# Shaping a minibinder against a GreA/GreB elongation factor

The target is a GreA/GreB family elongation factor from Verrucomicrobium, possibly a single domain of it.

Target sequence: MKSSPLFAISQSDLHTLRTFLEHDDAFNPLDARERGLLVDRLREAKVVDDESKDGLSVAGLQTLVQVEDLSTSPPDRFDFTLVLPHEANFEDDQISILSPLGAAVFGRAAGTQVAMDSPTGTRRLQLLAVFKKAAIH

Starting design: RRRRRLLEEYRERAERIIERYPDDPRRARRRIDWEIPSRSPELEAIVREALERLERRYRRRRRRRRRR

The two are predicted to dock like this:
């Protein structure tokens, strides 16, 4: 028996991402794997209300995500905000959903572990917390 | 070609990352891993070259400090 769906997406994020994917005149073959992962997650994810408990706990657009990189000793903690690709800003820790990190965490709930492919191999990340809007702290 | 423009954008991003963390090569490497897909030989080369440059700069700074 397979477990319940692993991914959830808010209604607002679903709308935004469908619109984003439909305007694909800037297709980027260098992130095609991450784009494919996003498309698969949109197809498989449970759609939740934005302000439901499930909607507030999943990594989505404009959420502050706290993770711990378990591939290091000691584990390395960091925070970032998930955004659309054109909104990415390295200096403000705004990470594209089509980056390796963004693709790994999008739609996953706080408390889960995810794997991320990287130039140095696969990293294991623990999602510690998700907050709607970076202004919470 | 469009692919070449995209590779230049990733190269610029890698450069900005290593410039942000000149004394923290571990964080710079982690940040590059987060943001740059490494599926193609060209992207792997871009990442490798940036990380090698970062490491050389870090070693030079440590050597100069110790020579005092």
């Amino acid at each position: 028996m397979k477990s319940s769906p692993l991914f959830a997406i808010s209604q607002s994020d679903l709308h935004t991402l469908r619109t984003f994917l439909e305007h694909d005149d800037a297709f980027n073959p260098l992130d095609a794997r991450e784009r494919g992962l996003l498309v698969d997650r949109l197809r498989e994810a449970k759609v939740v209300d934005d302000e439901s408990k499930d909607g507030l706990s999943v990594a989505g657009l404009q959420t502050l995500v706290q993770v711990e990189d378990l591939s290091t000793s000691p584990p390395d903690r960091f925070d970032f905000t998930l955004v659309l690709p054109h909104e990415a800003n390295f200096e403000d820790d705004q990470i594209s959903i089509l980056s390796p990190l963004g693709a790994a965490v999008f739609g996953r709930a706080a408390g889960t572990q995810v794997a991320m492919d990287s130039p140095t191999g696969t990293r294991r990340l623990q999602l510690l917390a998700v907050f709607k809007k970076a202004a919470i702290h | 070609r469009r692919r070449r423009r995209l590779l230049e954008e990733y190269r610029e991003r890698a450069e900005r990352i290593i410039e942000r963390y000149p004394d923290d090569p571990r964080r710079a490497r982690r940040r590059i891993d987060w943001e740059i897909p490494s599926r193609s030989p060209e992207l792997e080369a871009i990442v490798r070259e940036a990380l090698e440059r970062l490491e050389r700069r870090y070693r030079r700074r440590r050597r100069r400090r110790r020579r005092r």

The starting design is a 68-residue minibinder with three helices. Helix 1 lies against target loop residues A26 to L30, F90 and E91. Helix 2 sets W34 among target F78, L101 and M116, flanked by salt bridges. The following loop reaches target P100 and P119, and helix 3 touches target L30.

All structures and binding outcomes here are computed, not measured. Each round alters the working design, the best so far, and changes always name binder residues.

## Round 1

Q: What does Y10L+P37F do in helix 1 and the loop?

A: It is predicted to weaken binding greatly, leaving no reliable pose. Y10 rested on target L30, and P37 on target D31 and P100. Losing the tyrosine ring or the proline's rigidity could be responsible.

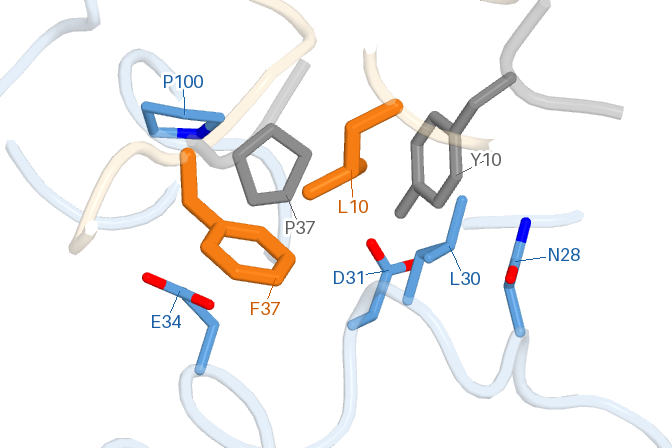
Y10L+P37F near target L30, D31 and P100, with old side chains gray, new ones orange and target residues blue. The close-ups each come from a single predicted structure, whose polar contacts are dashed; only those that persist from model to model count as bonds in the text.

## Round 2

Q: How does R2E+R20S, both in helix 1, fare?

A: Binding is predicted to weaken. R2 hydrogen-bonded to the backbone of target F27, and R20 lay against target F90 and E91. Neither shorter replacement holds a contact, and the binder shifts.

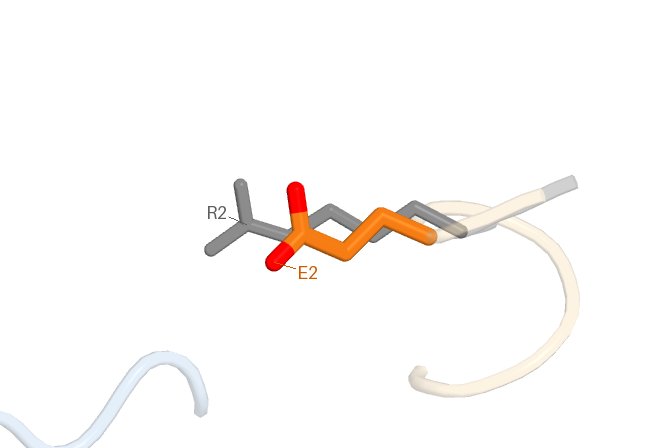
R2E, with the old binder laid onto the new pose and no target residue close enough to draw.

## Round 3

Q: What about R2N+R26E+I36K, across helix 1, helix 2 and the loop?

A: The trio is predicted to weaken binding severely, and the pose becomes uncertain. Binder R26 paired with target D76, which glutamate might repel. R2's contacts and I36's glancing touch on target P100 are also at stake.

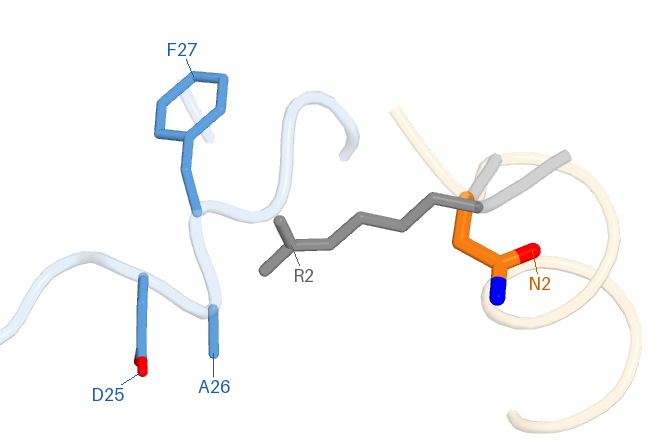
R2N near target D25, A26 and F27, with the variant laid onto the earlier pose.

## Round 4

Q: What follows from E35L+V47E, in helices 2 and 3?

A: Predicted binding weakens sharply, with no dependable placement. E35 lay against target I95, and V47 grazed target P119. Leucine seems a natural partner for isoleucine, so the old contacts do not explain this.

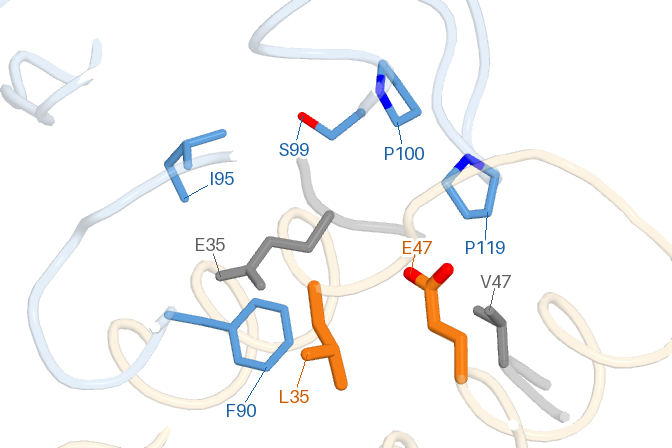
E35L+V47E near target F90, I95 and P119.

## Round 5

Q: How does R31I+E35Y+P37K play out in helix 2 and the loop?

A: It is predicted to weaken binding greatly, and no clear pose emerges. Isoleucine cannot reproduce R31's salt bridge to target D93 or its hydrogen bond to target F90's backbone. Positions 35 and 37 change too, so blame is unclear.

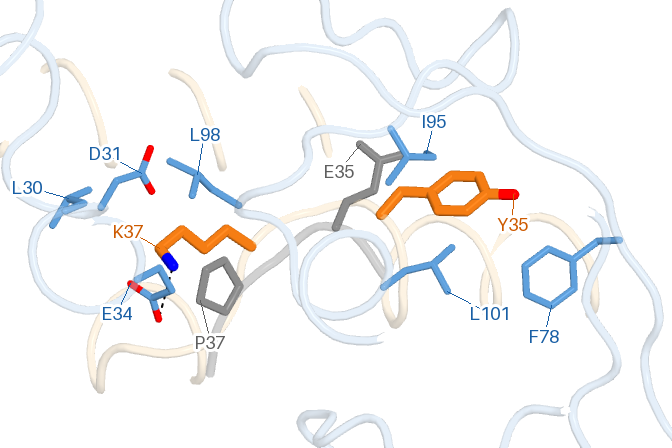
E35Y+P37K near target D31, I95 and L101.

## Round 6

Q: What happens with W34V+V47E, in helices 2 and 3?

A: The pair is predicted to weaken binding. V34 keeps the backbone hydrogen bond to target L101 but no longer reaches target F78, suggesting it underfills the site. E47 settles against target P119, so it alone need not destroy the pose.

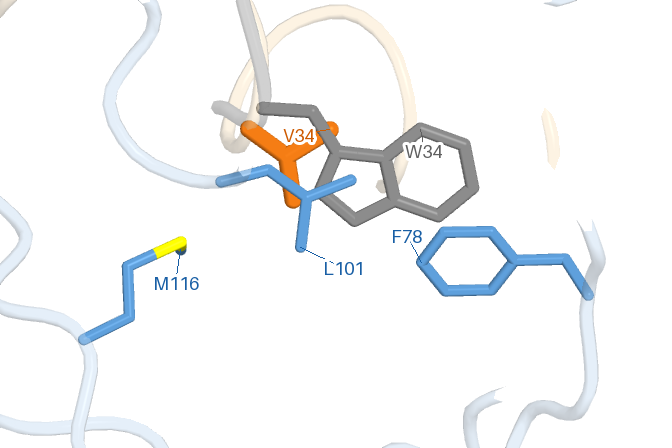
W34V beside target F78, L101 and M116.

## Round 7

Q: What does helix 1 make of R3I+Y10L?

A: Binding is predicted to weaken greatly, without a trustworthy pose. R3 only brushed target P29 and L30, whereas Y10 sat against target L30. This second loss involving Y10L hints that the tyrosine matters.

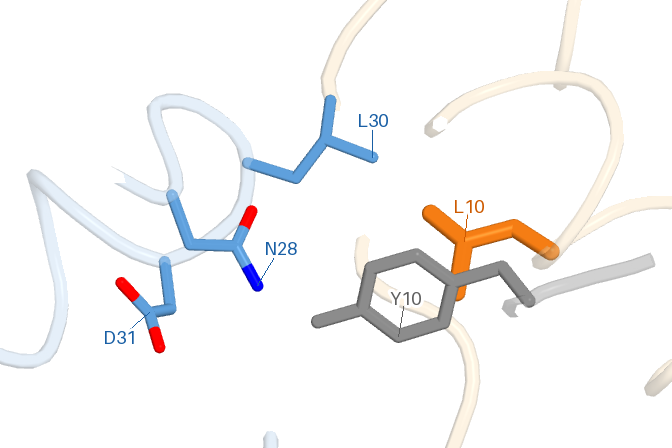
Y10L near target N28, L30 and D31.

## Round 8

Q: Where does R29E+R30Q, in helix 2, lead?

A: It is predicted to strengthen binding and enters the working design. R29 had no stable partner, but E29 hydrogen-bonds to target T120. Q30 gives up R30's salt bridge to target D76, which binder R27 takes over, and hydrogen-bonds to target D69. Removing two positive charges near target R123 may also help.

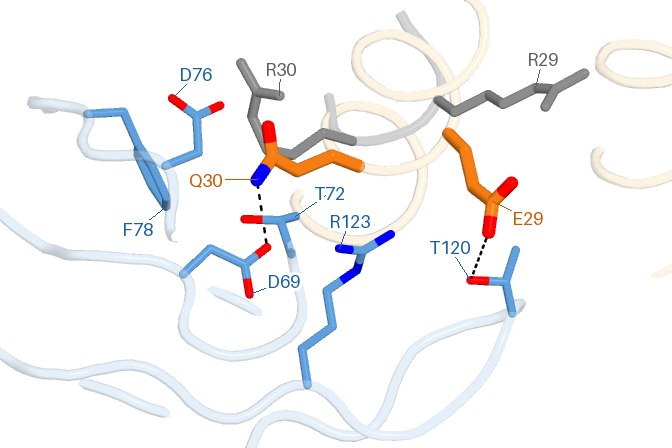
R29E+R30Q near target D69, D76, T120 and R123.

## Round 9

Q: What comes of E29W+V47I, in helices 2 and 3?

A: Predicted binding weakens by a wide margin. W29 loses the hydrogen bond to target T120, and binder Q30 leaves target R123. I47 still meets target P119, so the bulky tryptophan is the likelier cause.

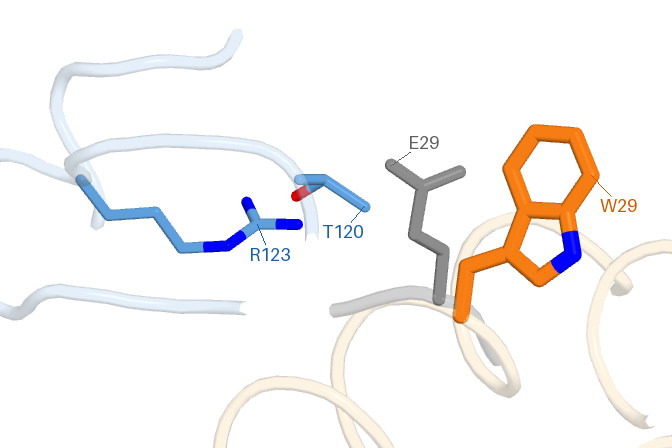
E29W near target T120 and R123.

## Round 10

Q: How does R2E+R3Y+W34F, in helices 1 and 2, compare?

A: Binding is predicted to stay about the same, and the changes are not kept. E2 loses target A26, while Y3 gains target P29 and L30. F34 retains tryptophan's partners and adds target L125, so a smaller ring appears sufficient.

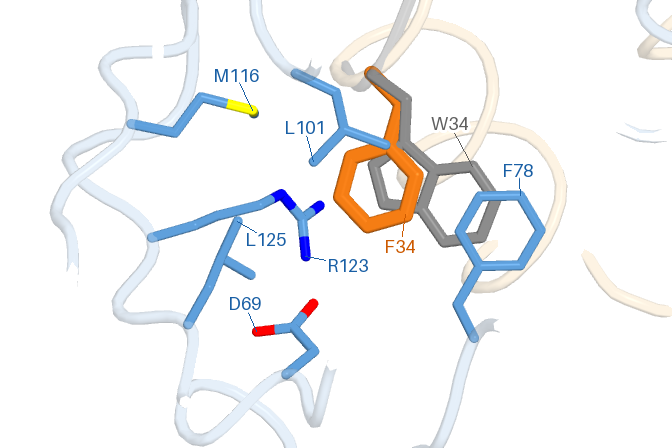
W34F among target F78, L101, M116 and L125.

## Round 11

Q: What does Y10F+P37L do in helix 1 and the loop?

A: It is predicted to weaken binding drastically, leaving the pose unresolved. Y10 and P37 both lay against target L30. Phenylalanine keeps the ring, so the missing hydroxyl or the lost proline may be at fault.

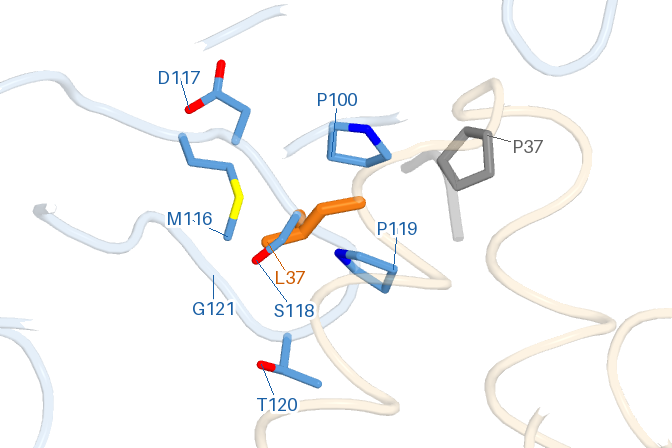
P37L near target P100, S118 and P119, with the variant laid onto the earlier pose.

## Round 12

Q: And E29N+S40G, in helix 2 and the loop?

A: Predicted binding is essentially unchanged, so the working design stands. N29 only skims target T120 and R123, and G40 loses a faint touch on target L30. The hydrogen bond from position 29 thus seems dispensable.

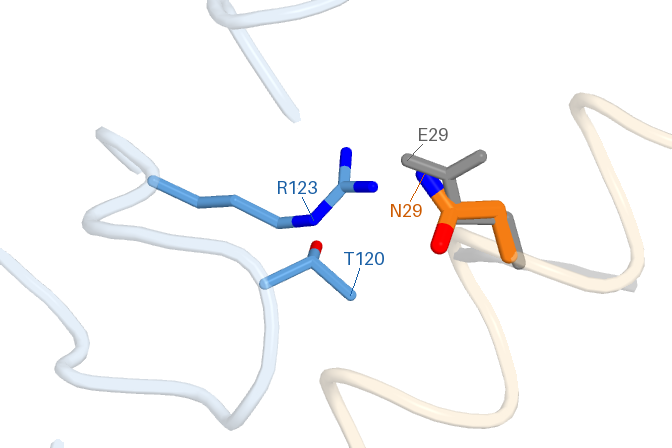
E29N near target T120 and R123.

## Round 13

Q: What about L6A+W34F+S38P, across helix 1, helix 2 and the loop?

A: Together they are predicted to strengthen binding, and all are carried forward. A6 meets target L30 where L6 met target N28, and F34 keeps tryptophan's contacts. P38 adds target D117 to S118 and P119 and may stiffen the loop, though no change can claim sole credit.

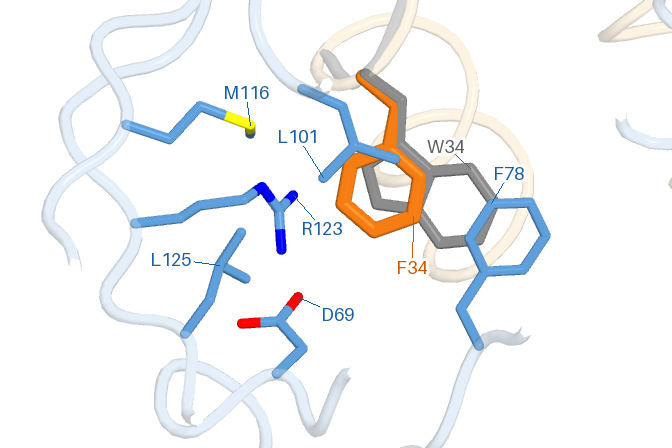
W34F among target F78, L101 and M116.

## Round 14

Q: How does R20W+R39K, in helix 1 and the loop, fare?

A: No real change in binding is predicted, and neither is kept. W20 lies on target F90, as arginine did, and adds target E91. K39 keeps a positive charge beside target R33.

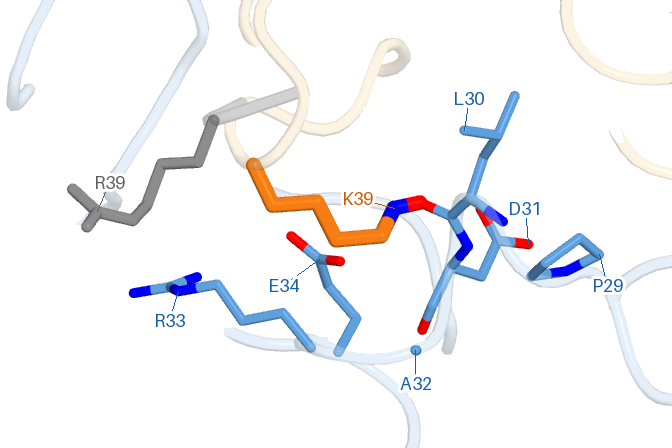
R39K near target D31, R33 and E34.

## Round 15

Q: What happens in helix 2 with D33F+F34A?

A: The pair is predicted to weaken binding. F33 lacks aspartate's hydrogen bonds to target S118 and T120 and its salt bridge to target R123. As the binder shifts, F33 takes over the backbone bond to target L101, A34 moves to target F90 and I95, and helix 1 loses contacts with target L30.

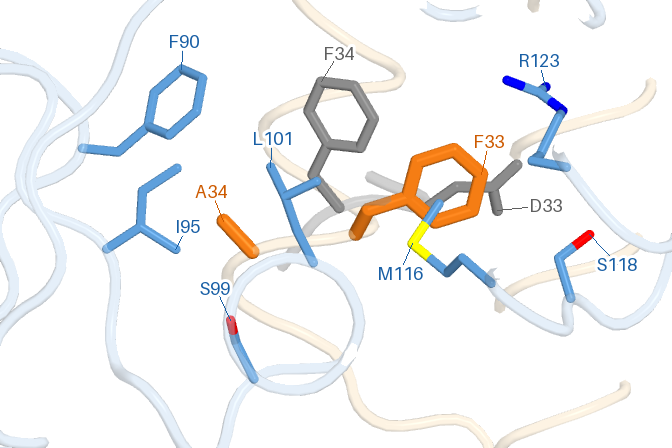
D33F+F34A near target I95, L101, M116 and R123.

## Round 16

Q: What does D33L+V47A do in helices 2 and 3?

A: Binding is predicted to weaken greatly, and the binder docks differently. L33 lies against target P100, M116 and P119 without aspartate's polar bonds. A47 still touches target P119, pointing to D33 as the probable loss.

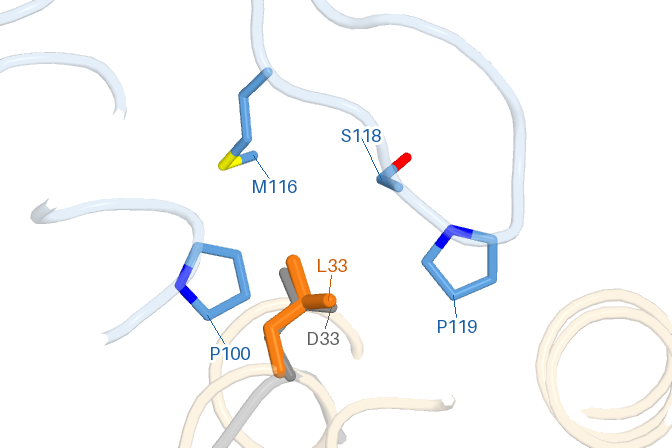
D33L near target P100, M116 and P119, with the old binder laid onto the new pose.

## Round 17

Q: Where does A6G+E35N, in helices 1 and 2, lead?

A: It is predicted to strengthen binding and joins the working design. G6 trades contact with target L30 for a backbone hydrogen bond to target N28, perhaps because glycine allows a closer approach. N35 only grazes target I95 and its surroundings, and binder R31 loses its salt bridge to target D93. The two contributions cannot be separated.

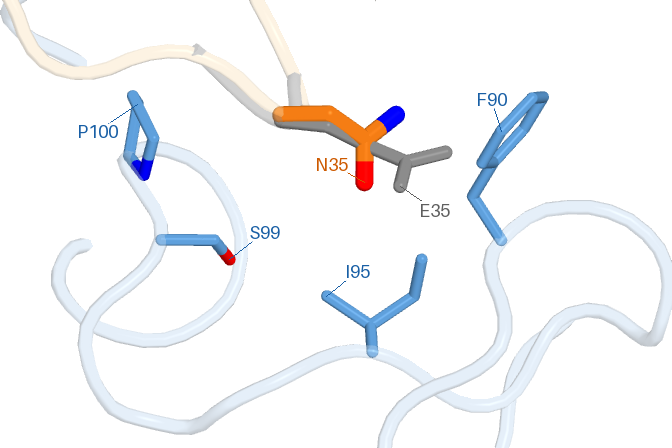
E35N near target F90, I95, S99 and P100.

## The resulting design

The best design comes from round 17 and differs from the start by L6G+R29E+R30Q+W34F+E35N+S38P. It is predicted to bind far more strongly, with a confidently modelled interface.

Final design: RRRRRGLEEYRERAERIIERYPDDPRRAEQRIDFNIPPRSPELEAIVREALERLERRYRRRRRRRRRR

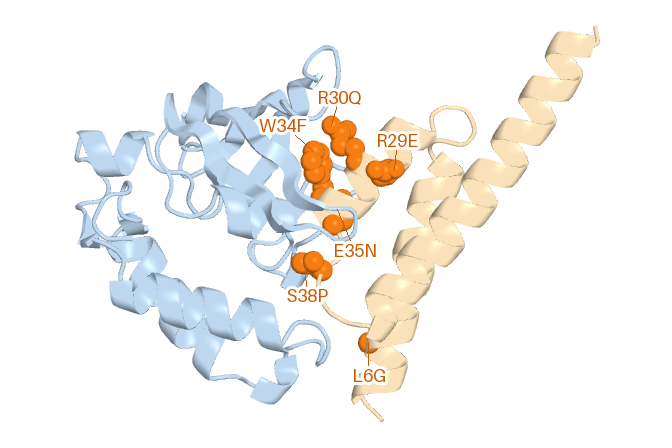
The final complex, with the target pale blue, the binder pale orange and side chains that differ from the start as orange spheres.

## What this target wants

The predictions favor a polar anchor beside an aromatic one in helix 2. Binder D33 engages target T120 and R123, while a ring at 34, with phenylalanine sufficient, fills the hydrophobic site of target F78, L101 and M116. Glutamate or asparagine suits binder position 29, and glutamine at 30 reaches target D69 and D76.

In helix 1, they favor a small residue at 6 near target N28, tyrosine at 10 against target L30 and D31, and long side chains at 16, 17 and 20 facing target F90 and E91. Asparagine at 35 and prolines at 37 and 38 complete the preferred pattern.

They disfavor hydrophobic residues at binder position 33, small ones at 34, tryptophan at 29, leucine or tyrosine at 35, and replacing Y10 or P37. Since every change was tested alongside another, these preferences remain inferences.